# Designing a minibinder against signal recognition particle 9 kDa protein

A tryptophan on one of the target's strands stands out at this site: in the starting model, a strand, a loop and a helix of the binder all meet it. The target is the signal recognition particle 9 kDa protein from Heterotrichida, and the binder has 94 residues.

Target sequence: MVKFRDWDEFSIKGWELATNNPESTRWLLKWNSHRGEFKVKVTSAKQTYTYSLSNFEAEFNKVKQFSLTMTRLLSHSEESKKTKKKQRSRQ

Starting design: SDDDDDEDDEKKPPKPGKFTIVVRPGGMTILPGPKQPSPELVAAVAAAKAAIAAIEAAPLPPEEKRKILTIVYENIVETILEILLKIVKKLKNS

Predicted starting complex, target first:
Amino acid sequence: MVKFRDWDEFSIKGWELATNNPESTRWLLKWNSHRGEFKVKVTSAKQTYTYSLSNFEAEFNKVKQFSLTMTRLLSHSEESKKTKKKQRSRQ
Amino acid sequence: SDDDDDEDDEKKPPKPGKFTIVVRPGGMTILPGPKQPSPELVAAVAAAKAAIAAIEAAPLPPEEKRKILTIVYENIVETILEILLKIVKKLKNS
């Protein structure tokens, strides 16, 4: 797991991970209302990138744009398992 | 420490006060913990889950479902983010 302190670095690395592996990458938004904390994660196989927002209100527009872009990419993509079902039958 | 909340475990129910959206290839999961602080958020999550379920159950070709669900997932993400922003603003302004 890699924790980023800078949004621009996180968003570039997260986007690269998703675009290079659109069939296996996930993104997550986590909110802890007790602590007032938000986290964004992009994860695949063995790579996980995390960013903790210091101020959700101030960072809202960039988080929103990243989330919508990632959602479109990943939701449009099919999981590789659907296209690889034939390989499972060869076991 | 409190690192237990960093797990990407969609298989566990989230703890109270925790809220998670997961978007993966071809799908979305929304995991509201118990005792969410906003009725508006709870209602939006319920509506989102109902919309996804209706489209998944529809007698449509899979590629058409994927196209419709992509639009629906984008709308859900945007709506929930706006509601979360409203909650944060209310907490600061109260």
């Amino acid at each position: 797991m890699v924790k980023f302190r800078d949004w621009d670095e996180f968003s570039i690395k997260g986007w690269e991970l998703a675009t290079n592996n659109p069939e296996s990458t996930r993104w997550l938004l986590k909110w802890n209302s007790h602590r007032g904390e938000f986290k964004v994660k992009v994860t695949s196989a063995k790579q996980t990138y995390t960013y903790s927002l210091s101020n959700f209100e101030a960072e809202f527009n960039k988080v929103k744009q990243f989330s919508l872009t990632m959602t479109r990419l990943l939701s449009h993509s099919e999981e590789s398992k659907k296209t690889k079902k034939k390989q499972r039958s060869r076991q | 420490s409190d690192d237990d909340d960093d797990e990407d475990d969609e298989k566990k129910p989230p703890k109270p006060g925790k809220f998670t959206i997961v978007v993966r290839p071809g799908g979305m999961t929304i995991l509201p913990g118990p005792k969410q602080p906003s009725p508006e958020l709870v209602a939006a999550v319920a509506a989102a889950k109902a919309a996804i379920a209706a489209i998944e159950a529809a007698p449509l070709p899979p590629e058409e479902k994927r196209k419709i669900l992509t639009i629906v997932y984008e709308n859900i993400v945007e709506t929930i983010l706006e509601i979360l922003l409203k909650i944060v603003k209310k907490l600061k302004n109260s």

All structures and outcomes here come from computation, with nothing measured in an assay.

Target residues are marked as such; all others belong to the binder. At the start, binder strand 1 pairs with the target's backbone, while helix 2 contributes hydrophobic packing and salt bridges. Each step applies several replacements to the running best and is compared with it, so explanations are inferences.

## The strand edge and its flanks

Step 1. How does D6R+T20I+V22A+K35E alter recognition of the target?

Prediction: Recognition improves, and this becomes the running best. In a loop, E35 gains a hydrogen bond to target H34, and the unchanged E10 forms a salt bridge with target R26. On the strand, A22 still rests against target L28, while I20 loosens against target K30. R6 has no steady partner. The new polar contacts may explain the gain.

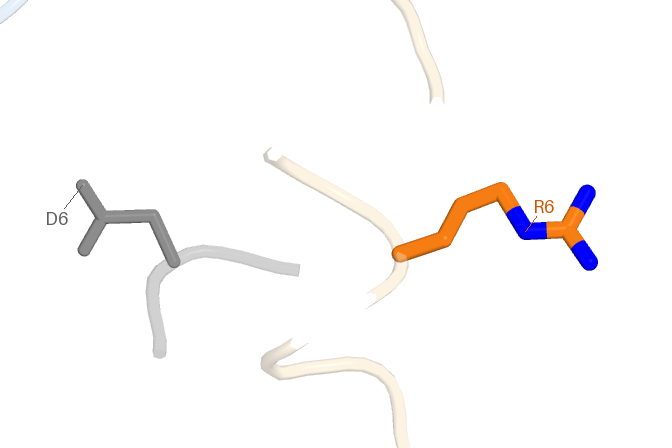
D6R, with the old binder laid onto the new pose, old side chain gray and new orange; target residues, blue in other close-ups, are too distant to draw. These views use one predicted model apiece and draw its polar contacts as dashes; a bond that most other predictions lack is treated as absent in the text.

Step 2. Suppose someone swaps in D9S+F19Y+R66E+E78A. Is that an upgrade?

Prediction: No, a large downgrade. On helix 2, A78 cannot keep glutamate's salt bridge to target K64, a plausible cost. Y19 preserves the contacts with target W31, but G17 loses a backbone bond to target S33. Positions 9 and 66 make little or no contact either way.

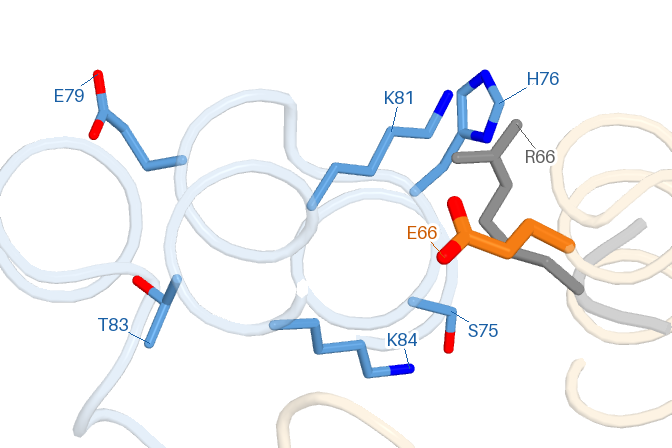
R66E near target S75, H76 and E79.

Step 3. Is P16D+K18G+F19I+I20V likely to harm binding?

Prediction: No, likely neutral, so the running best stays. I19 keeps both the backbone bond and the packing with target W31, suggesting that this position needs no aromatic ring. G18 trades packing against target N32 for a hydrogen bond to target S33, while D16 and V20 settle against target H34 and K30.

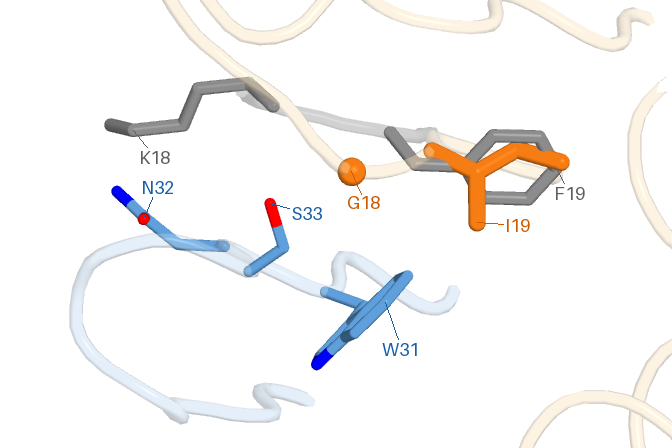
F19I+K18G beside target W31, N32 and S33.

## Helix 2 and the surroundings of target W31

Step 4. Quick check on P16R+K18P+Y73E+E74W: gain, loss or wash?

Prediction: A large loss. W74 lies against target L68 but gives up the salt bridge to target R72, and E73 exchanges packing for a hydrogen bond at target S75. Proline at 18 may distort the strand's entrance, since neighbouring G17 loses its bonds to target S33.

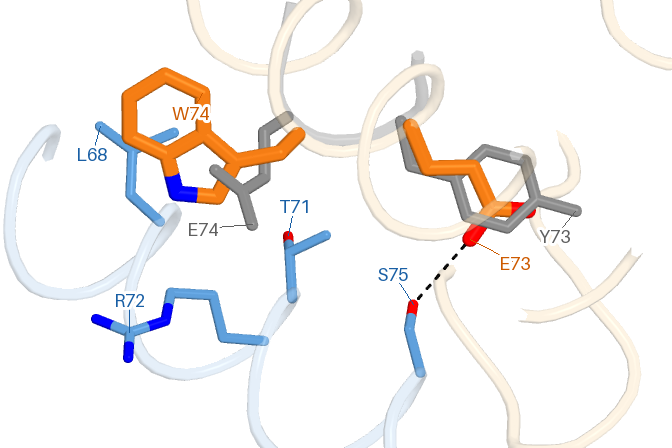
E74W+Y73E with target L68, T71, R72 and S75.

Step 5. Does I20F+Q36F+R66K+K92R make a better or a worse binder?

Prediction: A worse binder. F20, F36 and K66 all add packing, and R92 keeps the salt bridge to target E57. However, as F36 settles onto target W31, P37 and L41 leave it, so the new ring may displace useful contacts.

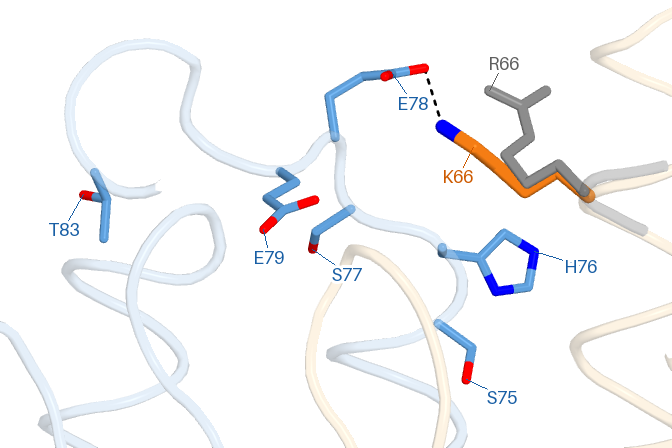
R66K near target S75, H76 and S77.

Step 6. What does G17A+A22M+L41F+Y73L do to recognition?

Prediction: Recognition worsens sharply. A17 loses the backbone bonds to target S33, F41 comes away from target W31, and L73 only grazes target S75, where tyrosine sits snugly. M22 reaches target R26, apparently too little to offset losses spread across the interface.

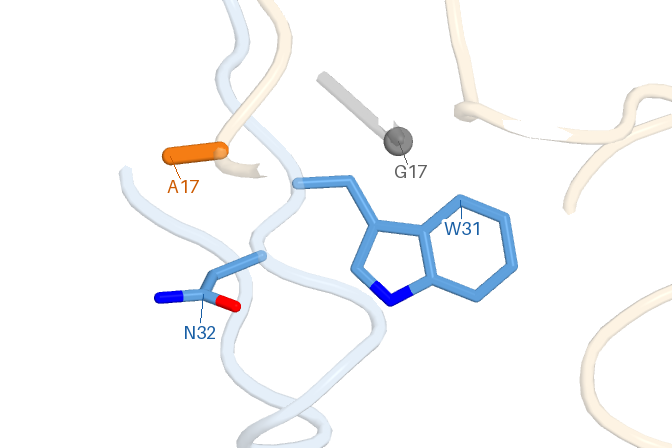
G17A beside target W31 and N32, with the old binder laid onto the new pose.

Step 7. Would I20V+R24Q+L41R+E74K be an upgrade?

Prediction: No, a severe downgrade. K74 puts a positive charge where glutamate pairs with target R72, and that salt bridge disappears. Charged R41 also loses leucine's contact with target W31. Q24 still lies against target R26, making it a less obvious culprit.

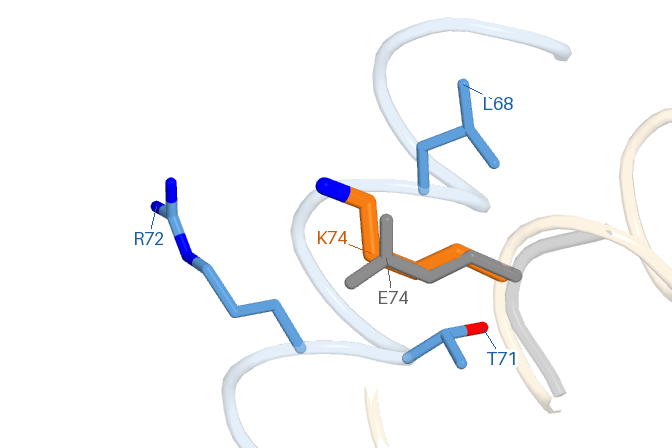
E74K with target L68, T71 and R72.

## The paired strand and its loops

Step 8. Is I20E+I21Q+G26A+E35Y likely to be harmful?

Prediction: Yes, very harmful. With polar side chains at 20 and 21, the middle of the strand disengages and loses its backbone bond to target L29. The pose shifts, and G27 and T29 now pair with target W27. These new bonds seem a poor substitute for the original alignment.

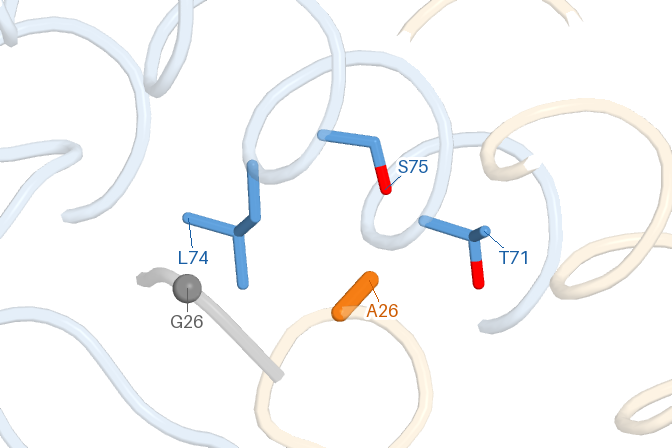
G26A near target T71, L74 and S75, with the old binder laid onto the new pose.

Step 9. G17K+I21P+E35A+E74D: gain, loss or wash?

Prediction: A heavy loss, with a shifted pose. Proline lacks the amide hydrogen used in strand pairing, and P21 releases target L29. K17 and A35 lose their bonds to target S33 and H34. D74 keeps the negative charge but misses target R72, perhaps because it is shorter.

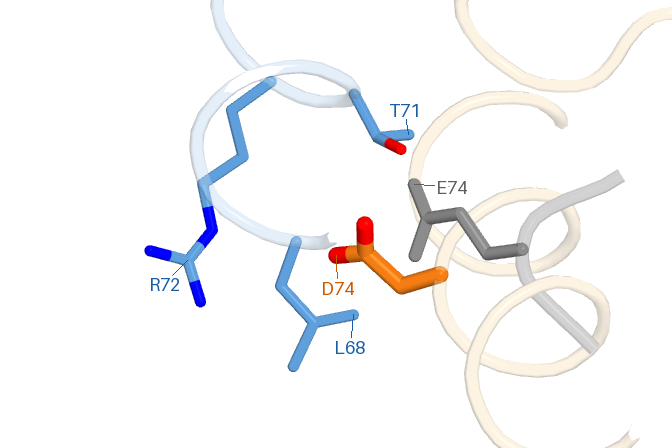
E74D with target L68, T71 and R72.

## The helical face and the strand ends

Step 10. Is the binder better or worse with D8N+A22G+G26S+L81K?

Prediction: Far worse, and the model finds no reliable arrangement from which to read contacts. In the running best, L81 lies against target F60 and K64. Lysine there would bring charge into a greasy patch beside another lysine, while glycine at 22 could loosen the strand.

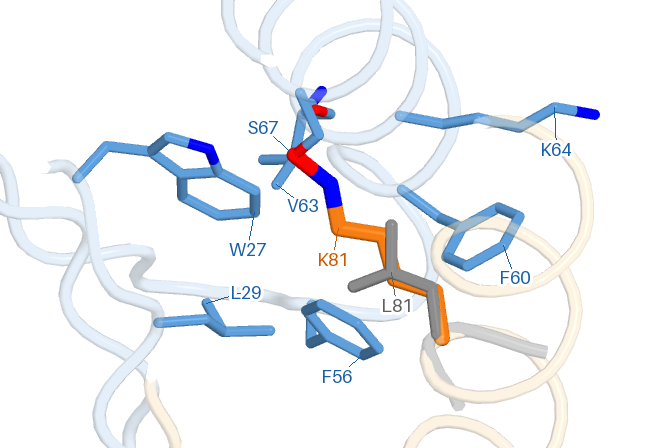
L81K among target L29, F56, F60 and K64.

Step 11. Is D5N+I20L+L81H+L85F likely to hurt binding?

Prediction: Yes, badly. H81 touches more of the target and hydrogen-bonds to target S67, while F85 keeps leucine's partners. Yet the pose shifts, and I21, A22 and V23 lose packing. Fitting these rings on the helix may come at the strand's expense.

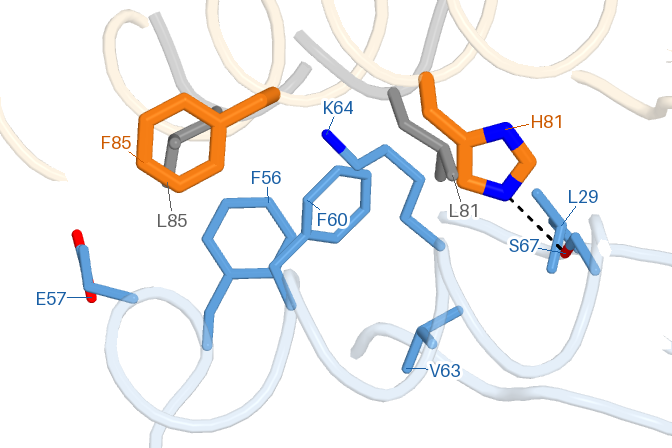
L81H+L85F with target F56, E57, F60, K64 and S67.

Step 12. How does F19E+R24T+P25V+Y73Q change recognition?

Prediction: Recognition worsens greatly. At one end of the strand, E19 loses the backbone bond and close packing with target W31, whose ring probably prefers a nonpolar neighbour. At the other, T24 and V25 let go of target R26 and E23. The binder shifts position.

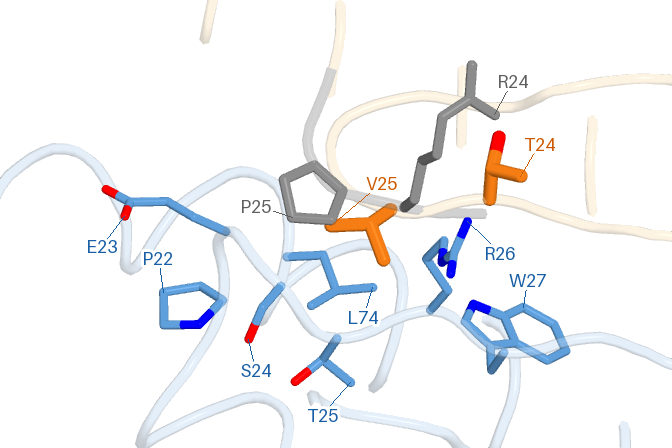
P25V+R24T near target E23, R26, W27 and L74.

Step 13. Suppose G17S+E78D+L81N+K92R goes in. Is that an upgrade?

Prediction: No, a major downgrade, with a placement too uncertain to interpret. Polar N81 may suit target F60 poorly, and the shorter D78 may struggle to reach target K64. S17 also alters the loop that bonds to target S33 in the running best.

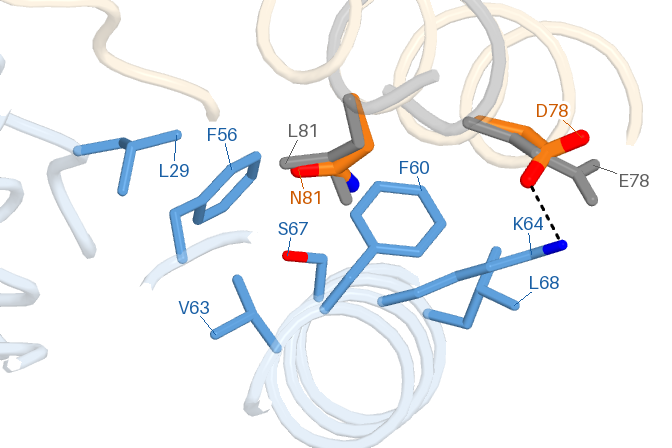
L81N+E78D with target F60, K64 and L68.

Step 14. Is R24F+V77L+L81M+L85M likely to be harmful?

Prediction: No, likely neutral, and the running best is retained. L77 keeps target W27 and L68 as partners, both methionines rest on target F60, and F24 still meets target R26. This helical face seems to accept flexible nonpolar substitutes.

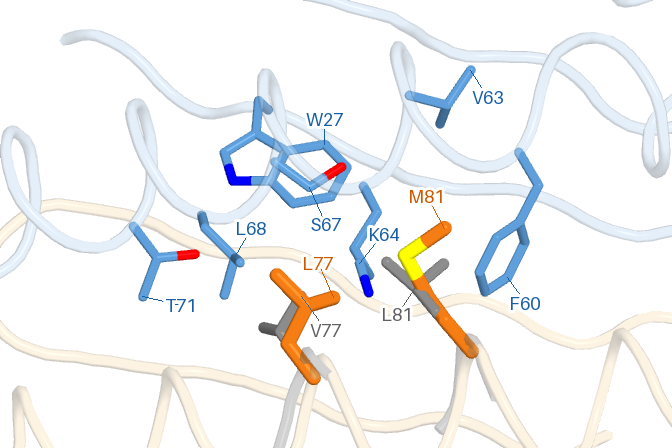
L81M+V77L among target W27, F60, K64 and L68.

## The loops and the charged rim

Step 15. Quick check on D9E+K18V+F19L+P25A: gain, loss or wash?

Prediction: A gain, carried forward as the running best. E9, longer than the unengaged aspartate, forms salt bridges with target K30 and K41. A25 keeps contact with target E23 and adds target S77 and E79. V18 adds packing against target K30, while L19 loses packing with target W31 but holds the backbone bond. No replacement can claim the credit alone.

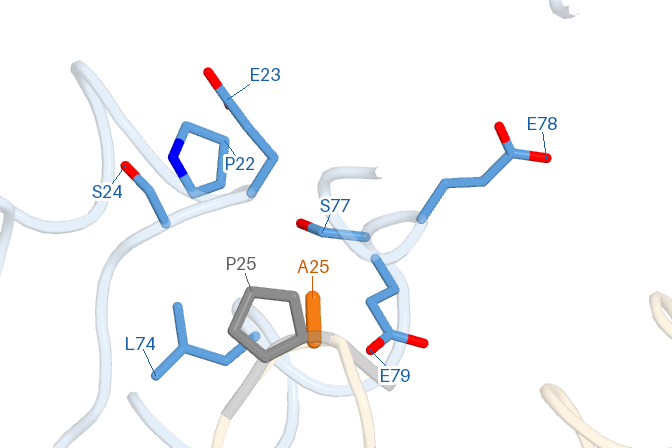
P25A beside target E23, S77 and E79.

Step 16. Does G17H+A25V+G26Y+T70D give a better or a worse binder?

Prediction: A worse one. V25 loses target S77 and E79, Y26 finds no lasting partner, and D70 drops contact with target R72. H17 preserves the bonds to target S33, so glycine is not essential for them. Bulk in the loop after the strand may be the problem.

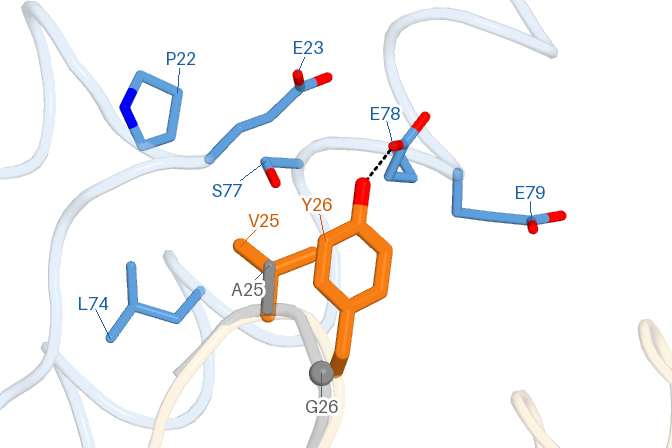
A25V+G26Y near target E23, S77 and E79.

Step 17. How does P16Y+E82R+I87P+K92F affect recognition?

Prediction: Recognition worsens markedly. R82 turns a salt bridge with target K64 into a meeting of like charges. P87 loses contact with target W31 and may disrupt helix 2, consistent with V88 and K89 slipping off target F38 and E57.

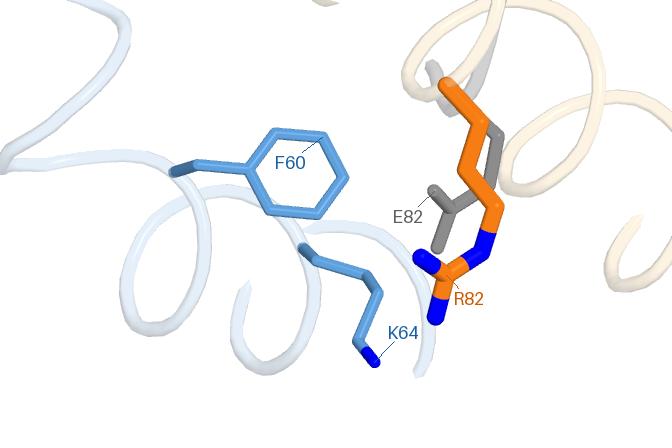
E82R beside target F60 and K64.

Step 18. Would swapping in R6D+V18T+A25P+E74L be an upgrade?

Prediction: No, a downgrade. L74 nestles against target L68, T71 and R72 but cannot form the salt bridge. Restoring proline at 25 forfeits target S77 and E79, and T18 loses target N32. The extra hydrophobic contact apparently fails to compensate.

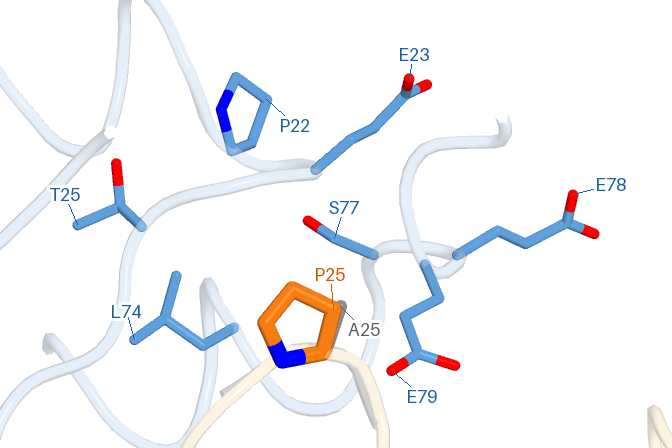
A25P near target E23, S77 and E79.

Step 19. Is R6K+E7D+A25Q+Y73F likely to harm binding?

Prediction: Yes, likely harmful. The shorter D7 loses a hydrogen bond to target T48, and Q25 retains only target E23 among alanine's partners. F73, lacking tyrosine's hydroxyl, merely brushes target S75. Several modest losses may add up.

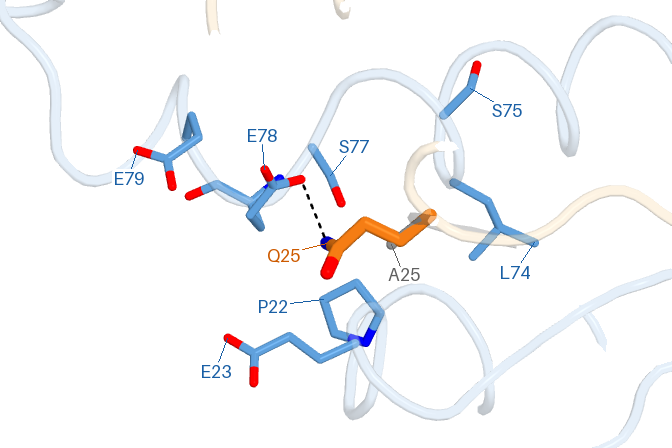
A25Q near target E23, S75, S77 and E79.

## The whole interface

The best design overall comes from step 15. It carries D6R+T20I+V22A+K35E and D9E+K18V+F19L+P25A, and it is predicted to bind better than the start, with a confidently modelled interface.

Final design: SDDDDREDEEKKPPKPGVLIIAVRAGGMTILPGPEQPSPELVAAVAAAKAAIAAIEAAPLPPEEKRKILTIVYENIVETILEILLKIVKKLKNS

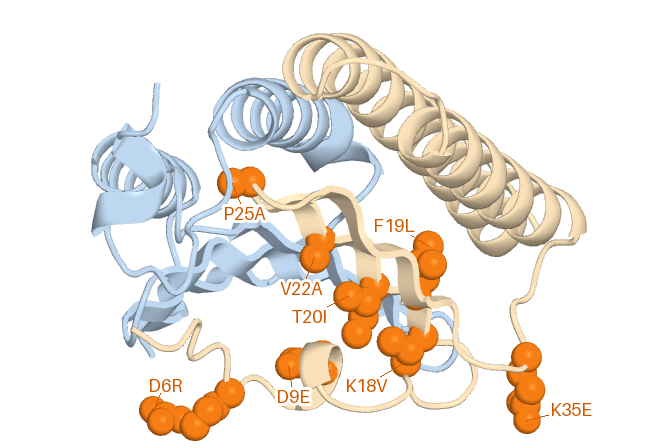
The final complex, with the target pale blue, the binder pale orange and side chains that differ from the start as orange spheres.

The predictions favor a nonpolar binder strand whose backbone at 19, 21 and 23 pairs with target W31, L29 and W27, flanked by glycine at 17 and a small alanine at 25. P37, L41, L84 and I87 surround target W31. Helix 2 does best with aliphatic side chains or methionine at 77, 81 and 85, and tyrosine at 73.

Around this core they favor glutamates: E74 for target R72, E78 and E82 for target K64, E9 for target K30 and K41, and E10 for target R26. Because replacements come in groups, these preferences remain inferences. The predictions argue against shortening or removing those acids, placing polar residues at 19, 21 or 81, crowding positions 25 and 26, and putting proline within the strand or helix 2.